Minibinder edits against a Hyphomicrobiales phage tail protein

The target is a phage tail protein from Hyphomicrobiales, or possibly one domain of it.

Target sequence: MPIQLVFSNGQMVAAEGVAKLIAKHRQRVAELERLGKRAMEAEGGDAILLGQKLDAVMAEEASLRRRAAIAPVATISEMKMKAAYFQKLTAHGWCEIDVGDLRALLGSFTKLQS

Starting binder sequence: MSLSKLGGVSEEALEVIEAMHQILKALIKKNNKKIAEIKKNPDLSEEEKKEKVKGIEEGDWELYREYRKVAKALLSQ

The predicted pose of the binder on its target:
Amino acid sequence: MPIQLVFSNGQMVAAEGVAKLIAKHRQRVAELERLGKRAMEAEGGDAILLGQKLDAVMAEEASLRRRAAIAPVATISEMKMKAAYFQKLTAHGWCEIDVGDLRALLGSFTKLQS
Amino acid sequence: MSLSKLGGVSEEALEVIEAMHQILKALIKKNNKKIAEIKKNPDLSEEEKKEKVKGIEEGDWELYREYRKVAKALLSQ
């Protein structure tokens, strides 16, 4: 099942698969890097506005990262994709993995059939 | 392409195990830095330091056991 429905805010919405969440997270990390570089060079009012935008992107990055870690995997190929991605994130300068991410990832691997 | 070579363990299973291991090691290293900072913190009592360090070490041990459980399952398949 590549698409699953979940209940959110009183509504049913399609759950995103692990590959799509990784792709979204990769895009958000790239935006975080671009914004971070601009924010460090900005002055005055631009620095304030870029800082606010940076905070929002950082929150979205963290949310997508945890959702990707939680996302179920159906095959060993999907396990490999998720594990390899998070391994690469451990050396990334613009985002960090925490204990909760690893615990979620490991839990998703123990629940392979569900 | 064959995913099993010698010993009956798939190459993909080994890759997953190695990747999980590297993630775990990176997080344990970060936790070791947190422990060092706790021990040097003058605002914490010795009792507070011991309790905070114990919590981190127990969490590391739980993560290691979880990792080993997943790795063993992958090696058996």

All structures and binding outcomes here are computed predictions, not measurements.

The first variant changes the binder's K to H at position 30 (helix 2) and L to V at position 63 (helix 3). Its predicted affinity probably stays level with the parent sequence, which is retained. H30 gives up a salt bridge to target E96 and a hydrogen bond to the target's I97 backbone, so these appear dispensable. The shorter V63 loses target V99 but keeps L102 and R103.

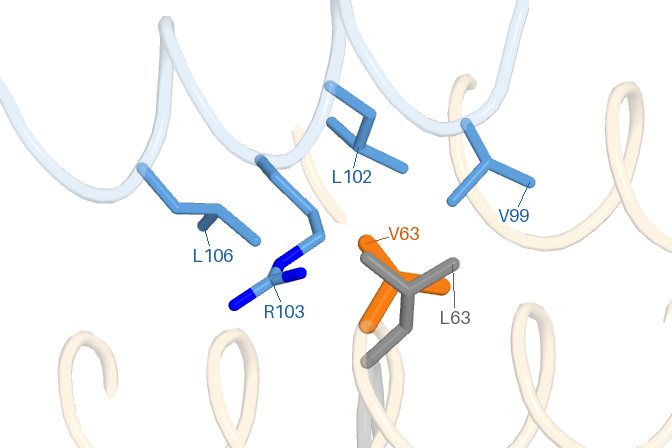
L to V at position 63 near target V99, L102 and R103, with the old side chain gray, the new one orange and target residues blue. Throughout, dashed lines are the polar contacts of just the one model drawn; the text counts only contacts that most of the models share.

The next variant has E to N at position 12 (helix 2) and L to E at position 63. Its predicted affinity comes out far behind the parent sequence, with no reliable pose. Binder E12 originally rests on target I76, and L63 on target V99, L102 and R103. Burying a charge in that largely nonpolar patch may be the cost, though N12 could contribute.

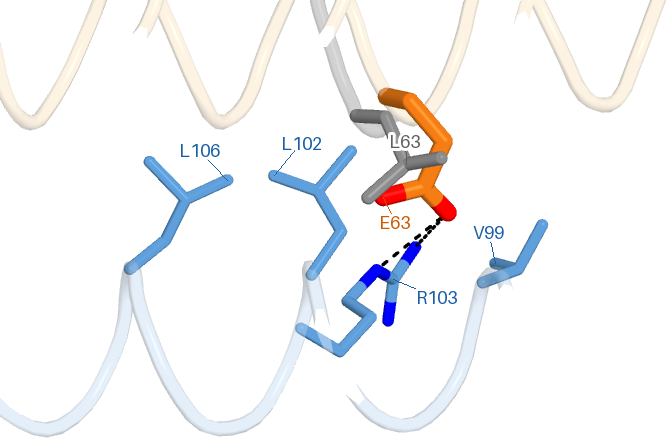
L to E at position 63, beside target V99, L102 and R103.

With E to R at position 66 and L to K at position 74, both in helix 3, predicted association seems to deteriorate sharply. No dependable complex emerges. Binder R66 would replace a salt bridge to target R103 with like charges, while K74 puts a charge where leucine meets target M79.

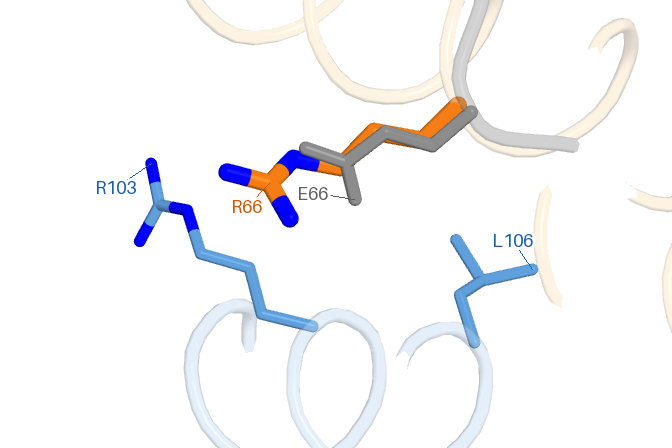
E to R at position 66, beside target R103 and L106.

Modeling suggests that E to Y at position 15 and V to R at position 16, both in helix 2, greatly loosen binding. The pose is uncertain. Tyrosine cannot keep binder E15's salt bridge to target K80, and arginine seems ill suited to binder V16's place among target M79, K80 and F109.

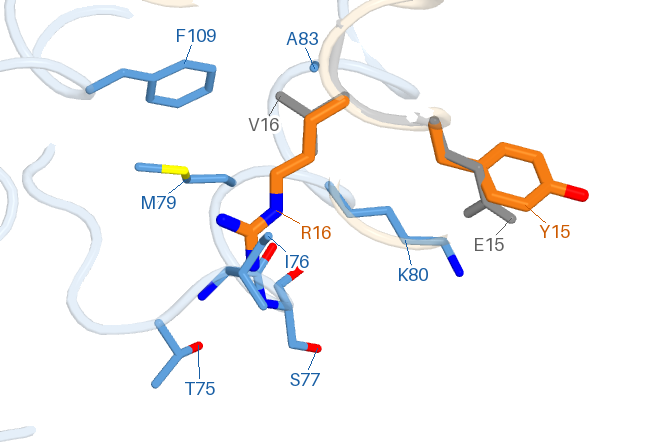
V to R at position 16 and E to Y at position 15, laid onto the parent's pose near target M79, K80 and F109.

A variant with Q to L at position 22 (helix 2), K to R at position 30 and L to F at position 74 is expected to lose much of its affinity. It has no convincing pose. In the parent sequence, these positions meet target Q87, E96 and M79, respectively. Binder R30 keeps its charge, so the other edits are likelier suspects.

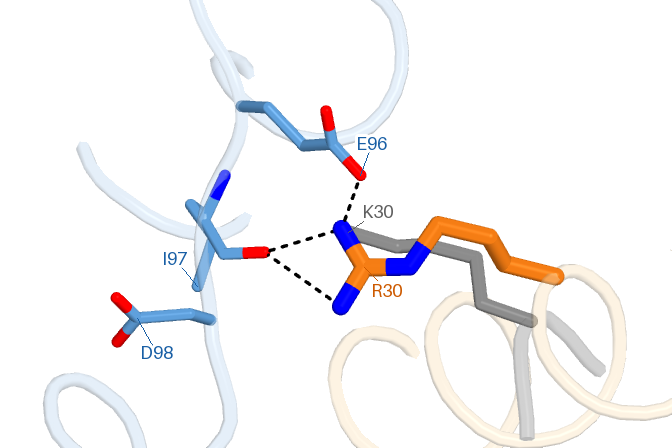
K to R at position 30, beside target E96, I97 and D98.

For L to R at position 27 (helix 2) and L to F at position 74, the predicted binding verdict is strongly unfavorable. The binder finds no clear placement. Its L27 normally lies against target I97, D98 and L102, where arginine may lose nonpolar packing despite the nearby acid. Binder F74 could also crowd target M79.

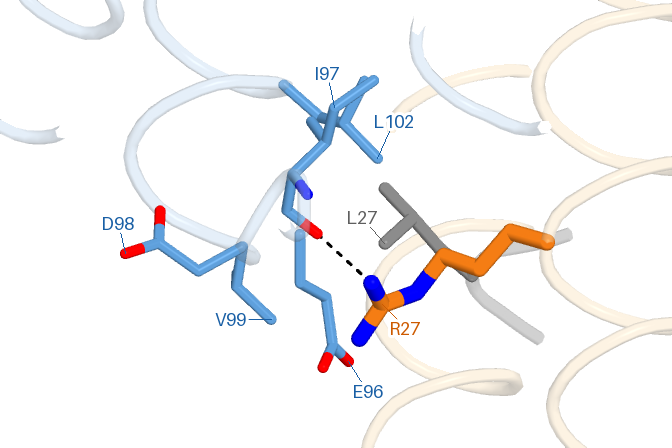
L to R at position 27, beside target I97, D98 and L102.

Another variant combines L to V at position 27, K to M at position 30 and L to F at position 44 (a loop). Its predicted affinity probably rises above the parent sequence, and it becomes the new parent. Binder V27 trades target I97 and D98 for V99 while keeping L102. Binder M30 only grazes the target's E96 to D98 loop, and position 44 has no lasting contact before or after. Binder E66 loses its salt bridge to target R103, and binder I23 leaves target L102, so the contacts do not readily explain the gain.

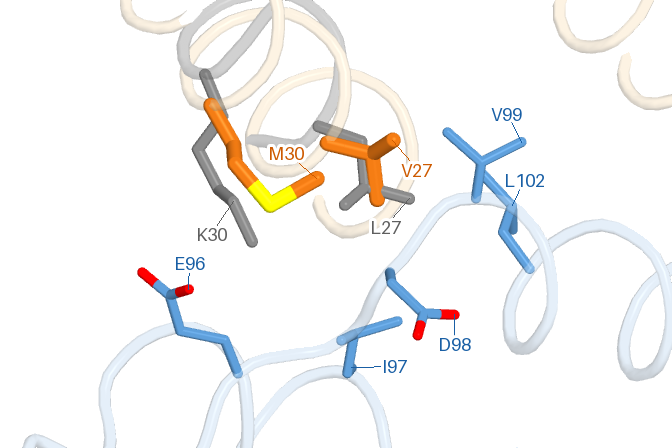
L to V at position 27 and K to M at position 30, near target E96, I97, D98, V99 and L102.

Next come V to I at position 16 and E to L at position 66. Predicted affinity comes out ahead of the parent sequence, and both edits carry forward. Binder L66 settles against target L106, which the glutamate only brushed, plausibly adding hydrophobic contact. Binder I16 keeps target M79 and K80 but loses F109, and binder I23 regains target L102.

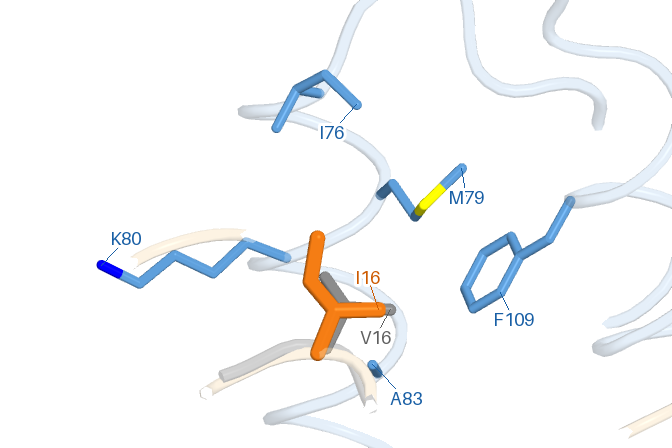
V to I at position 16, among target M79, K80 and F109.

With I to T at position 16 and L to I at position 63, predicted association seems to deteriorate, so the parent sequence stays. Binder T16 still meets target M79 and K80, but its hydroxyl may suit that greasy surface less well. Binder I63 exchanges target V99 for L106. A new hydrogen bond from binder E12 to target S77 apparently does not compensate.

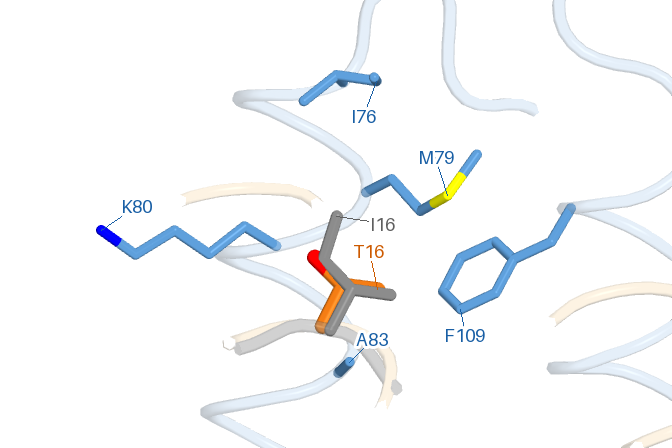
I to T at position 16, among target M79, K80 and F109.

Modeling suggests that I to L at position 16, A to E at position 19 and I to Y at position 23, all in helix 2, loosen binding considerably. No trustworthy pose results. Binder I23 sits enclosed by target F86, Q87, T90, I97 and L102, where tyrosine may not fit. Binder E19 also brings a charge against target A83 and Q87, and L16 reshapes the contact with target M79.

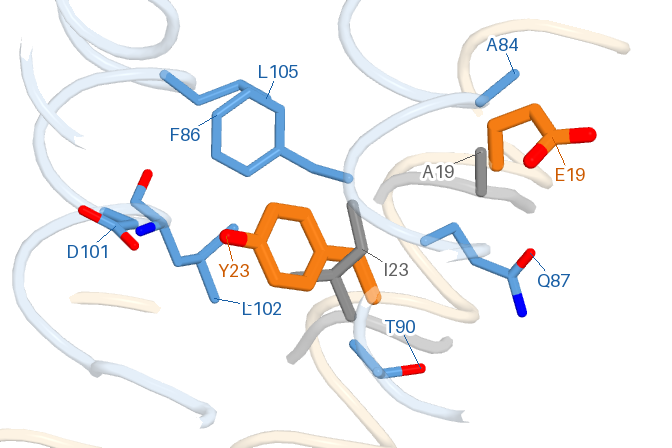
I to Y at position 23 and A to E at position 19, near target F86, Q87, T90 and L102.

A variant with E to V at position 12 and L to N at position 74 is predicted to lose a great deal of affinity. Binder V12 keeps target I76 and adds K80, but the short, polar N74 almost lets go of target M79. That lost packing is a plausible cause, as is removing an acid near the target's K80.

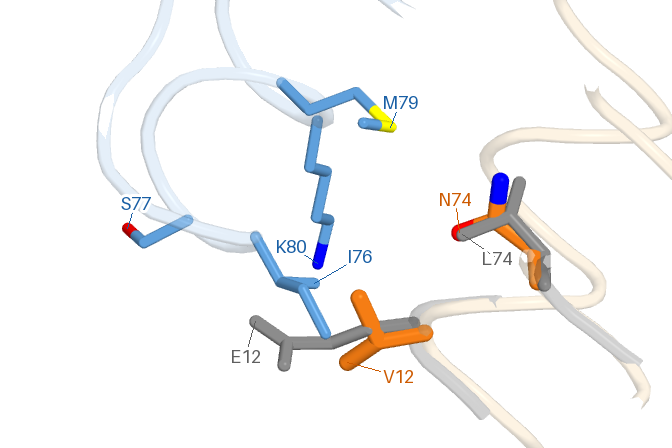
E to V at position 12 and L to N at position 74, near target I76, M79 and K80.

For E to A at position 15, V to R at position 27 and E to L at position 62 (helix 3), the predicted verdict is heavily unfavorable. The pose is unresolved. Binder A15 cannot form the salt bridge to target K80, and R27 puts a long, charged chain where valine meets target V99 and L102. Binder E62 only skims target R103, so its replacement probably matters less.

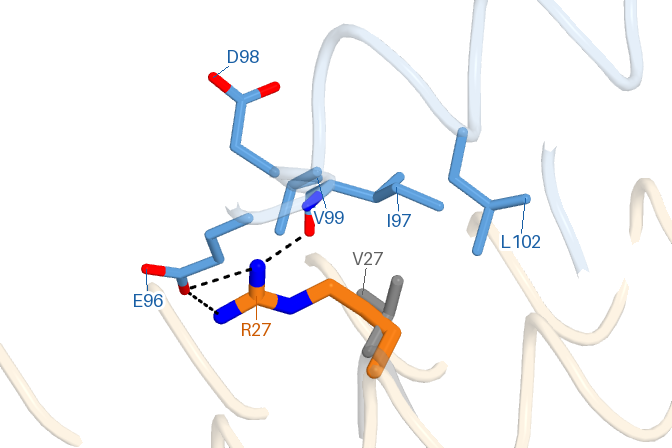
V to R at position 27, beside target V99 and L102.

With I to Y at position 16 and I to L at position 23, predicted affinity probably sinks far below the parent sequence. There is no credible pose. A ring at binder position 16 may be too bulky against target M79 and K80. Binder L23 stays hydrophobic, but its different branching could fit poorly between target F86 and L102.

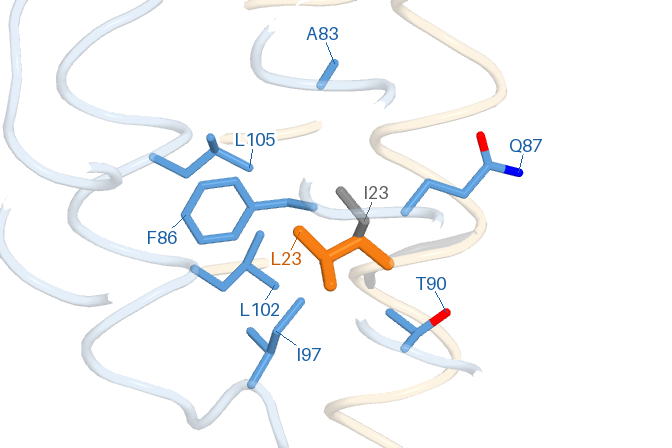
I to L at position 23, laid onto the parent's pose among target F86, Q87, T90 and L102.

The variant with E to Y at position 12 and L to K at position 74 comes out well behind the parent sequence in predicted affinity. Its placement is unreliable. Binder Y12 adds bulk beside target I76, and K74 again offers a charge to the nonpolar target M79. Either could be responsible.

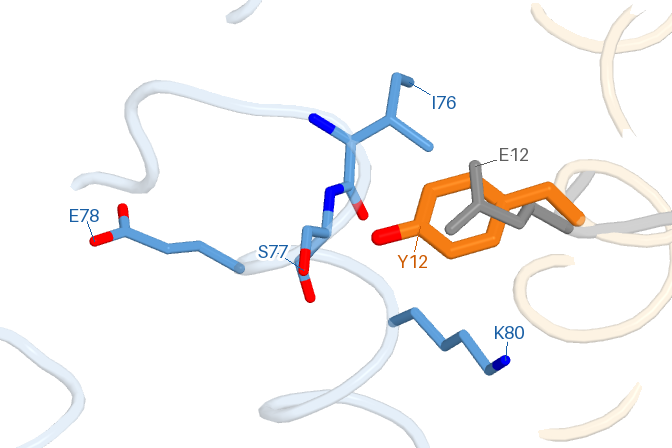
E to Y at position 12, laid onto the parent's pose near target I76, S77 and K80.

With A to E at position 26 (helix 2) and L to F at position 74, predicted association seems to deteriorate severely. No firm pose is found. Binder A26 lies against target T90, perhaps leaving little room for glutamate. All the variants carrying F74 beside target M79 fare badly, which suggests a poor fit, although each has other edits.

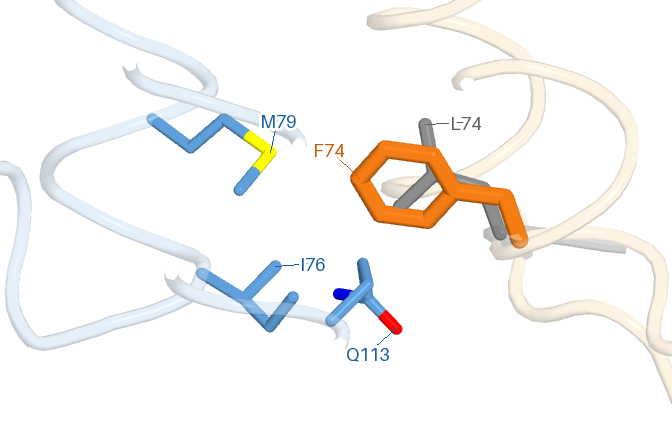
L to F at position 74, near target I76, M79 and Q113.

Modeling suggests that A to L at position 19 and M to L at position 20, both in helix 2, tighten binding relative to the parent sequence. Both carry forward. Binder L19 adds target A84 to A83 and Q87, while L20 adds target L105 to L106 and F109. Binder I16 also regains target F109. Fuller nonpolar packing probably outweighs the lost contacts of binder Q22 with target Q87 and binder I23 with target I97.

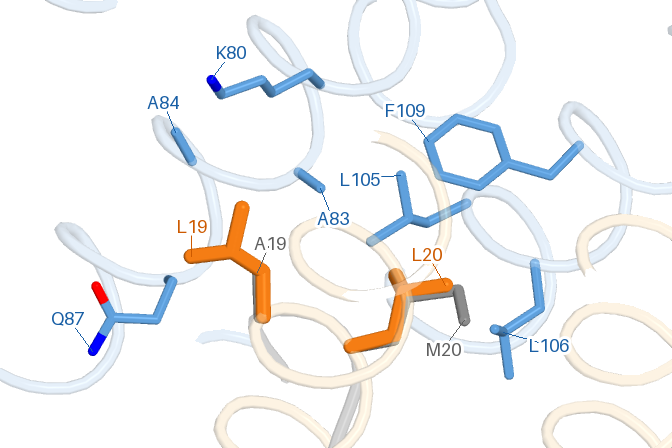
A to L at position 19 and M to L at position 20, near target A83, A84, Q87, L105, L106 and F109.

A variant with N to S at position 41 (a loop) and R to Q at position 65 (helix 3) is expected to gain affinity over the parent sequence, and it is kept. Neither position touches the target consistently before or after, so the contacts offer no explanation.

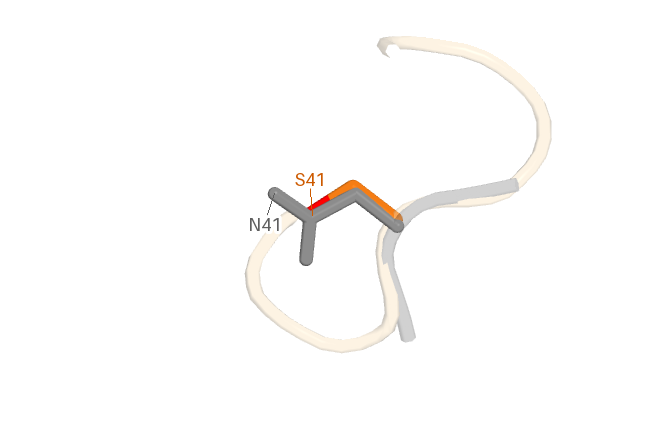
N to S at position 41, with no target residue close enough to draw.

That variant is the best overall, predicted to bind far better than the start and with a confidently modeled interface.

Final binder sequence: MSLSKLGGVSEEALEIIELLHQILKAVIKMNNKKIAEIKKSPDFSEEEKKEKVKGIEEGDWELYQLYRKVAKALLSQ

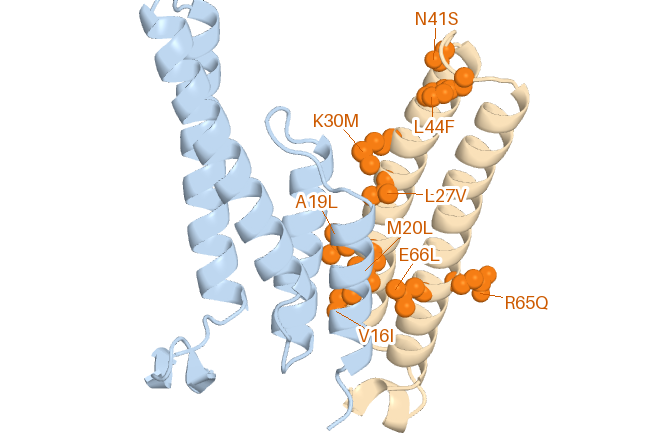
The final complex, with the target pale blue, the binder pale orange and side chains that differ from the start as orange spheres.

The predictions favor a broad aliphatic face on binder helices 2 and 3. On helix 2, that means I16 against target M79 and F109, L19 over target A83 and A84, L20 against target L105, L106 and F109, I23 between target F86 and L102, and a compact V27 on target V99 and L102. On helix 3, binder L63, L66 and V70 cover the target's V99 to F109 stretch, and binder L74 covers target M79. At the edges, the favored design keeps E12, a small A26 and the salt bridge from E15 to target K80, while salt bridges to target E96 and R103 appear unnecessary.

The predictions argue against charges at binder positions 16, 19, 26, 27, 63 and 74, rings at 16, 23 and 74, and small polar residues at 16 and 74. Since every variant combines edits, these preferences are inferred rather than isolated.